Nanobody mutations against a Bacillaceae ABC transporter

The target is an ABC transporter from Bacillaceae, possibly a single domain of it: MRDELMRIFANWEKELEKNEWYFSDCYEELTMNLAPFEAFSAIPDVISVLLTVKDSFLLNETIDFLDTLYIIADTTEIHPMLQAECENIRLHIQRFGDNHSHVAWKVLKRMLRISEMP

The starting binder is a nanobody, numbered sequentially along its chain: EVQLLESGGGEVQPGGSLRLSCAASGFTLSRYSMSWYRQAPGKQREWVSYIFRNGRTGYAESVKGRFTISRDNAKNTLYLQMSSLRAEDTAVYYCAKPEYPSYGLVHYPEFLVWGQGTLVTVKP

Predicted complex (target, then binder):
């Protein structure tokens, strides 16, 4: 999962300029054949990517993909890696995110019933 | 011009059923991941269900097993079949479309185009 996302992100501005559906098409291809367990198992790789991206648009797309995996996984179980990295994710979003990133992160935490600290 | 027109709301007894419709115009509904949200009085608008471009569906835990999202591409219409309704399902229900196709498969309230809503009231 990590290598696929990094490949999608490598030239994203040019690809998006050519095709406004670029991210939608790529994400659909990545997820179309995932079983619920496979989607859950991919979460650590997506968290790894999330913690490395510094562009707010890519950060938003990475959080969107994490949410998508959770919908496909069809569970509210907090992945051990997500729980372990929760504070690091918050700090990363604070540093590199925008209003969209903060809303997206809040929505994910509410869906998983993760306790929020101010 | 993009328009989303919700209908099918009304009053129902606990355990009852309703089918909501969202007629879309100005865009091809099946090209987008579409969603239902709801807002109870005094509460924040909350996600209810998604249908992805490829037809895969997802549901909030509070409605899983009771609500079914679907679409009819020929009619350019989104549906929410609600069953086993409870008092806590009382809300204005909204269908929503992503503003731009560049936002992946899942979208957030600030980046959605909304309909006017349809009121569902579940009597005590």
């Amino acid at each position: 999962m990590r290598d696929e996302l990094m490949r999608i992100f490598a030239n994203w501005e040019k690809e998006l300029e050519k095709n406004e559906w670029y991210f939608s098409d790529c994400y659909e291809e990545l997820t179309m054949n995932l079983a619920p367990f496979e989607a859950f198992s991919a979460i650590p790789d997506v968290i790894s990517v999330l913690l490395t991206v510094k562009d707010s648009f890519l950060l938003n797309e990475t959080i969107d993909f994490l949410d998508t995996l959770y919908i496909i996984a069809d569970t509210t179980e907090i992945h051990p890696m997500l729980q372990a990295e929760c504070e690091n994710i918050r700090l990363h979003i604070q540093r590199f995110g925008d209003n969209h990133s903060h809303v997206a992160w809040k929505v994910l935490k509410r869906m998983l019933r993760i306790s929020e600290m101010p | 011009e993009v328009q989303l027109l919700e209908s099918g709301g009304g009053e129902v007894q606990p355990g009852g059923s309703l089918r909501l419709s969202c007629a879309a115009s100005g865009f091809t509904l099946s090209r987008y991941s579409m969603s239902w949200y709801r807002q109870a009085p005094g509460k924040q608008r909350e996600w209810v269900s998604y249908i992805f471009r490829n037809g895969r569906t997802g549901y909030a835990e509070s409605v899983k097993g009771r609500f079914t999202i679907s679409r009819d591409n020929a009619k350019n219409t989104l549906y929410l079949q609600m069953s086993s309704l409870r008092a806590e399902d009382t809300a204005v229900y909204y269908c929503a479309k992503p503003e731009y196709p560049s936002y992946g498969l899942v979208h957030y309230p600030e980046f959605l185009v909304w309909g006017q809503g349809t009121l569902v009231t579940v009597k005590p």

All structures and outcomes here are computed predictions that have not been tested by experiment.

Trial 1 is R56L+Y103R. In the binder's CDR2 loop, R56 hydrogen bonds to the backbone of target T31 and L34 and rests on I72, while Y103 in CDR3 grazes target S24 and D64. Against the starting design, the pair loses on predicted binding and is dropped. L56 keeps only the I72 contact, and R103 merely brushes target E61, D64 and H100. The lost hydrogen bonds may matter, but either mutation could be responsible.

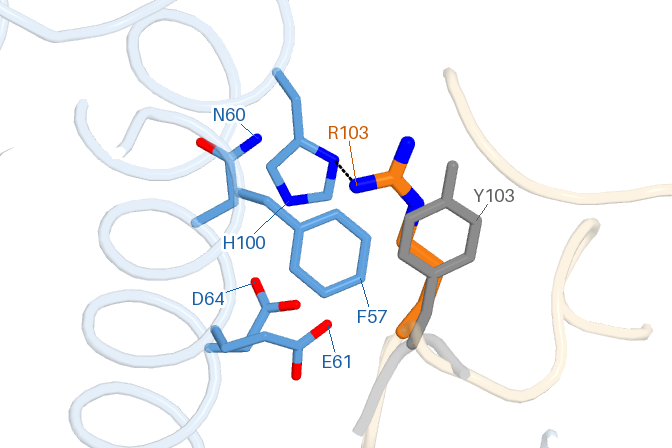
Y103R near target E61, D64 and H100, with the old side chain gray, the new one orange and target residues blue. Only one of the repeated predictions is pictured each time, with dashes for its possible hydrogen bonds; the text follows the consensus of the predictions, so the two can differ.

Trial 2 is G58Q+Y103E+Y108F. G58 skims target I71, Y103 grazes S24 and D64, and Y108 lies against target D64, D67, A104 and V107, hydrogen bonding to D67. Given these mutations, the binder is predicted to bind worse, so the starting design stays. The pose changes: Q58 still skims I71, E103 hydrogen bonds to target T68, and F108 meets target V107 and R110. Removing the Y108 hydroxyl may release an anchor at D67.

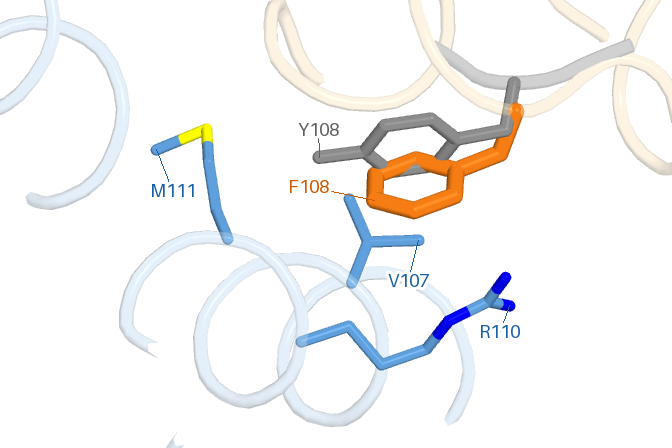
Y108F near target V107, R110 and M111, with the old binder overlaid on the new pose.

Trial 3 is Y100R+H107L, both in CDR3. Y100 has no lasting contact, and H107 only brushes target D64. Carrying the pair, the binder is predicted to attach more firmly, and it becomes the running best. R100 forms a salt bridge with target E61, and L107 settles against target D67 and I71. Charge pairing and added nonpolar contact could each contribute.

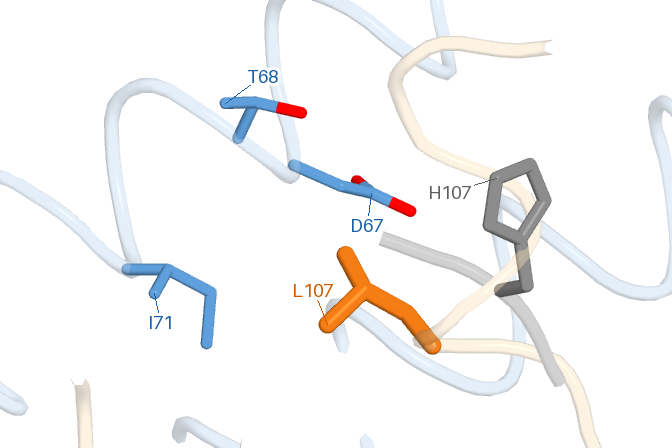
H107L near target D67, T68 and I71, with the old binder overlaid on the new pose.

Trial 4 is P101Y+Y103V+Y108L. P101 in CDR3 rests on target E20 and W21. In the running best, Y103 now contacts target S24, Y27, E28, T31 and T68, and Y108 hydrogen bonds to both D64 and D67. The predicted verdict is greatly reduced binding, and the set is dropped. Y101 reaches target W21, F23, S24 and E61, but V103 retains only T68, and L108 only target V103 and V107. The smaller side chains probably cannot fill the space left by the rings.

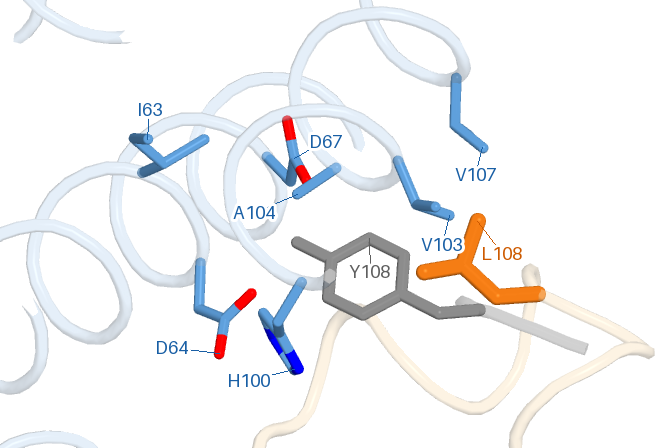
Y108L near target D64, D67, V103 and V107.

Trial 5 is R56F+Y103F. R56 holds the backbone of target T31 and L34, and Y103 also hydrogen bonds to T31. In this variant the modelled interaction is strengthened, and both mutations are carried forward. F56 lies on target I72, F103 keeps target S24, Y27, E28 and T68, and binder N54 picks up a hydrogen bond to T31. Nonpolar rings appear to suit this patch well enough to offset the lost bonds.

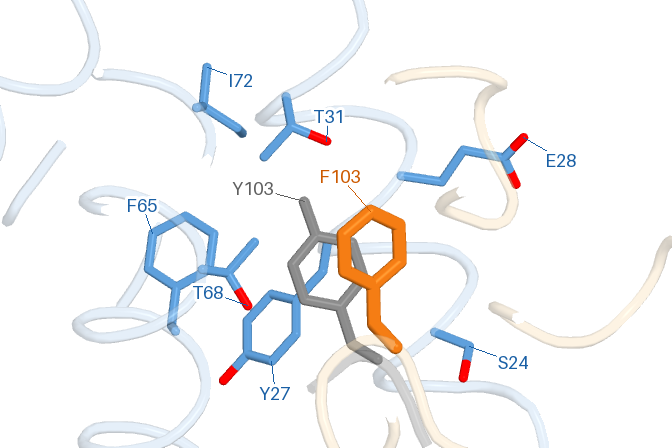
Y103F near target Y27, E28, T31 and T68.

Trial 6 is F56R+P101D+L105F. F56 touches target I72, P101 target E20 and W21, and L105 in CDR3 target H100. The combination makes predicted binding much weaker and is discarded. R56 recovers its hydrogen bonds, F105 stays on H100, and D101 touches W21 and bonds to target S24, while binder F103 loses its backbone bond to S24. Replacing the rigid proline may disturb the loop.

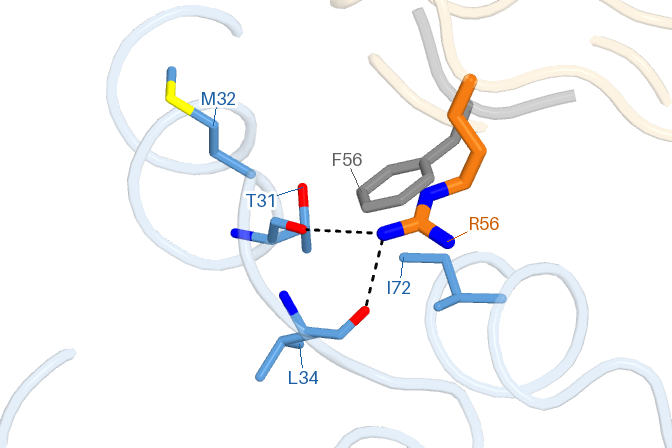
F56R near target T31, L34 and I72.

Trial 7 is R53D+Y108I. R53 in CDR2 forms salt bridges with target D25 and E28, and Y108 bonds to target D64 and D67. Against the running best, the pair is expected to lose heavily on binding and is dropped. The binder cannot be placed reliably, so its new contacts are unknown. Chemically, aspartate would be expected to repel the acids that arginine attracts, and isoleucine cannot supply tyrosine's hydrogen bonds.

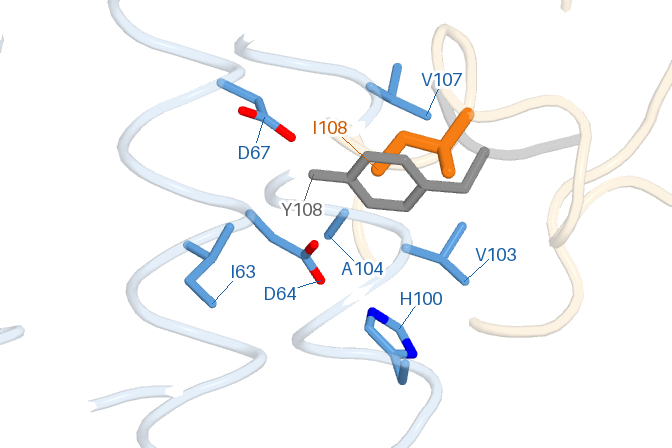
Y108I with target D64, D67, V103 and V107.

Trial 8 is E99R+L105M. E99 in CDR3 makes no consistent contact, and L105 leans on target H100. Given this pair, the binder is predicted to bind about as well as before, so the running best stands. R99 also finds no steady partner, and M105 only grazes target D64 and H100. Elsewhere, binder R53 lies against target E28 and R100 regains its salt bridge to target E61, perhaps compensating for the looser fit at 105.

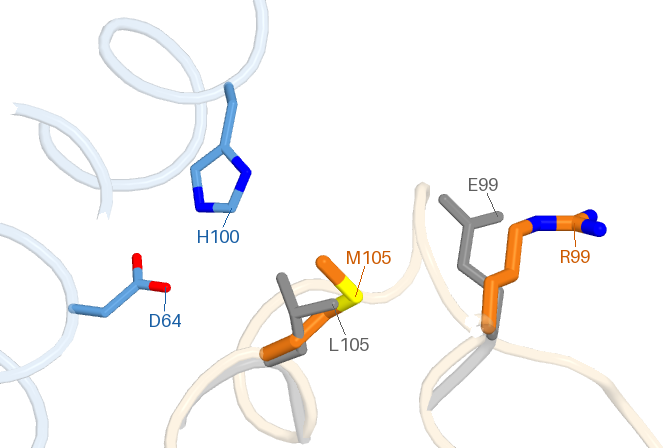
E99R+L105M with target D64 and H100.

Trial 9 is F56R+L107H, restoring two starting residues. F56 covers target I72, and L107 sits against target D67 and I71. With these reversions, the binder is expected to attach less firmly, and neither is kept. R56 again bonds to the target backbone, but H107 retains only I71, binder N54 loses its bond to target T31, and Y108 loses its bond to D67. Leucine at 107 may help seat the neighboring tyrosine.

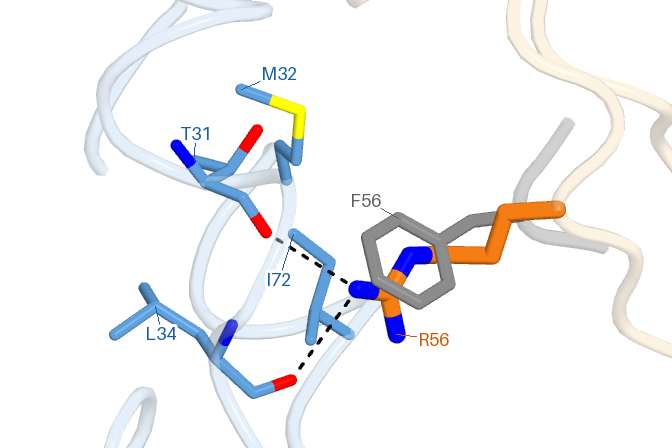
F56R beside target T31, M32, L34 and I72.

Trial 10 is R31K+S33A+G58A. R31 in CDR1 lies on target W21, while S33 in CDR1 and G58 in CDR2 have no stable contact. The computed verdict is improved binding, making this the running best. K31 stays on W21, A33 still lacks a partner, A58 skims target I71, and binder N54 gains a backbone hydrogen bond with target E28. These small contact changes do not clearly explain the gain.

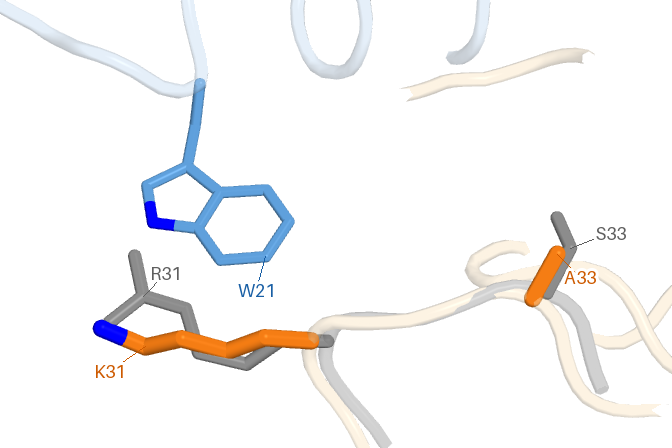
R31K+S33A with target W21.

Trial 11 is P101N+L107V. P101 sits on target E20 and W21, and L107 on target D67 and I71. In this variant the predicted interaction is greatly weakened, so the pair is dropped. N101 keeps W21 and bonds to the E20 backbone, but the binder's V107 makes no steady contact. Binder N54 and F103 lose their backbone bonds to the target. Valine may be too short, and asparagine may brace the loop less well than proline.

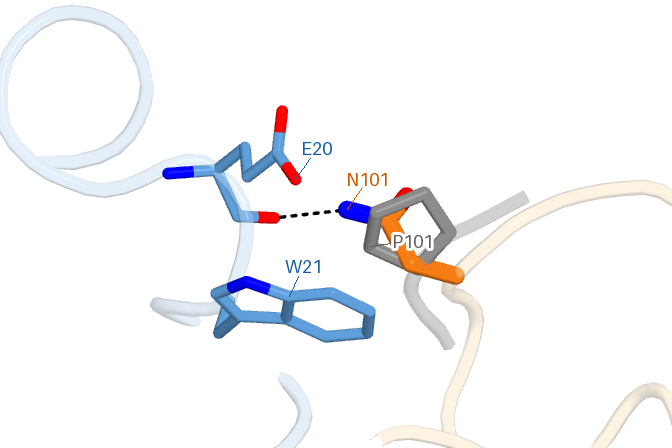
P101N beside target E20 and W21.

Trial 12 is P101W+Y108E. P101 contacts target E20 and W21, and Y108 hydrogen bonds to target D64 and D67. The pair makes computed binding far weaker and is not kept. W101 touches only W21. E108 still reaches target V103, A104 and V107, but puts a negative charge beside D64 and D67, while the binder's own E61 approaches target D74. Binder S102 and F103 lose their backbone bonds to target S24. Repulsion and a shifted loop are both plausible causes.

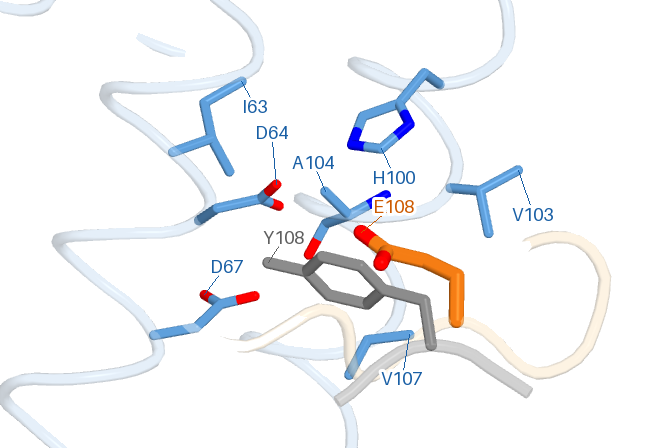
Y108E near target D64, D67, A104 and V107.

Trial 13 is F103S+L107W. F103 nestles among target S24, Y27, E28, T31, F65 and T68, and L107 meets target D67 and I71. Against the running best, the pair is predicted to lose by a wide margin and is discarded. S103 retains only the backbone bond to S24. W107 covers D67, T68 and I71, while binder Y50 loses I71. Emptying the site of the F103 ring probably costs more than tryptophan can return, though the added bulk could also hurt.

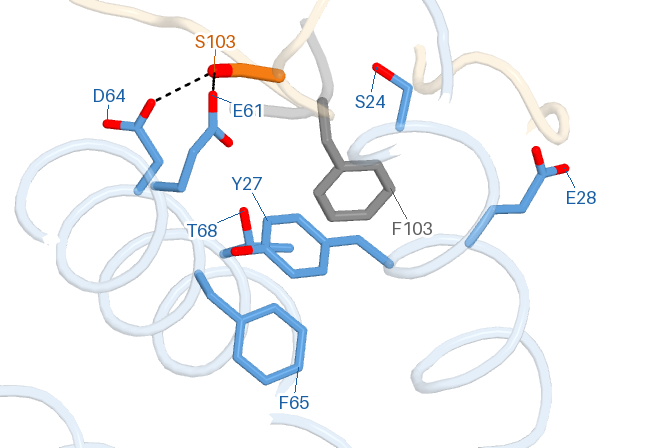
F103S near target S24, Y27, F65 and T68.

Trial 14 is K31Q+G104F+Y108L. K31 rests on target W21, G104 in CDR3 lightly touches target D64 and T68, and Y108 bonds to D64 and D67. Given this set, the binder is expected to bind far worse, so the running best stays. Q31 keeps W21, F104 contacts target Y27, D64, F65 and T68, and L108 lies on target H100, V103, A104 and V107 without hydrogen bonding. Binder F103 loses T68, suggesting that crowding by the new ring compounds the loss of tyrosine.

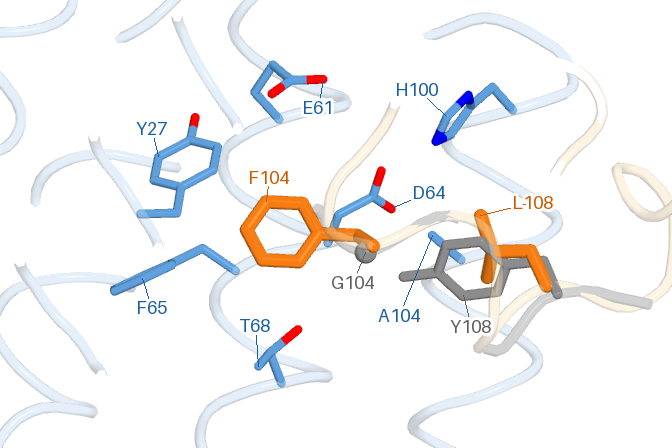
G104F+Y108L near target Y27, D64, F65, T68 and H100.

Trial 15 repeats F56R+L107H on the newer running best, where F56 spans target I71 and I72 and L107 touches D67 and I71. Carrying the pair, the binder is predicted to attach much less firmly, and it is dropped again. R56 regains its bonds to the target backbone but leaves I71, H107 meets target I71 and V107, and Y108 loses target V103. The hydrophobic pair again seems the better fit, though the contacts do not clearly explain the larger penalty.

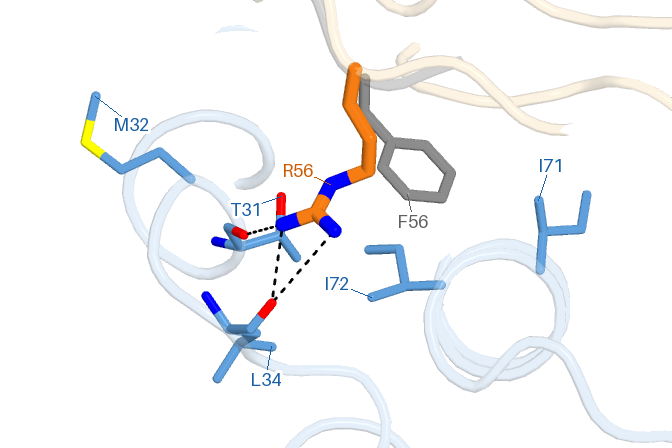
F56R near target T31, L34, I71 and I72.

Trial 16 is G104K+Y108F+F111Y, all in CDR3. G104 grazes target D64 and T68, Y108 bonds to D64 and D67, and F111 lies on target H100 and V103. The predicted verdict is sharply reduced binding, and the set is discarded. No dependable pose emerges, so crowding at 104 and the missing hydroxyl at 108 are only possible explanations.

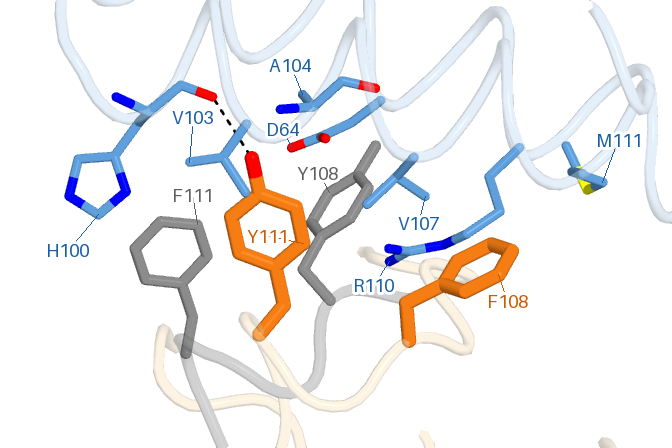
Y108F+F111Y with target D64, H100, V103 and V107.

The overall best is the trial 10 design, carrying R31K+S33A+R56F+G58A+Y100R+Y103F+H107L. It has a confidently modelled interface and is predicted to bind far better than the start: EVQLLESGGGEVQPGGSLRLSCAASGFTLSKYAMSWYRQAPGKQREWVSYIFRNGFTAYAESVKGRFTISRDNAKNTLYLQMSSLRAEDTAVYYCAKPERPSFGLVLYPEFLVWGQGTLVTVKP

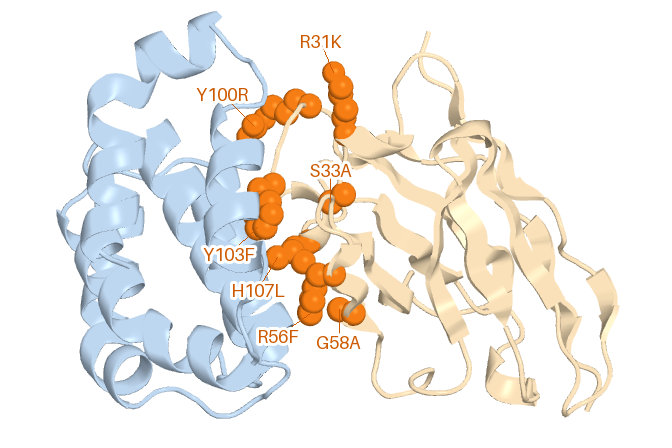
The final complex, with the target pale blue, the binder pale orange and side chains that differ from the start as orange spheres.

The predictions favor a binder that covers this target's nonpolar patches while giving its acidic residues suitable partners. In CDR3, that means an aromatic ring at 103 against target Y27, F65 and T68, leucine at 107 against target D67 and I71, and tyrosine at 108, which can bond to target D64 and D67 while lying on V103, A104 and V107. Proline at 101 and glycine at 104 appear to preserve the loop's fit, and binder L105 and F111 cover target H100.

In CDR2, the predictions favor a positive charge at 53 facing target D25 and E28, and aromatic residues at 50, 52 and 56 around target I71 and I72. Binder K31 and Y32 rest on target W21, and framework K64 pairs with target D74.

The changes to avoid, on these predictions, are acids at 53 or 108, small or charged residues at 103, bulk at 104, and replacement of P101, L107 or Y108. Every trial combines mutations, so each preference at a single position remains an inference.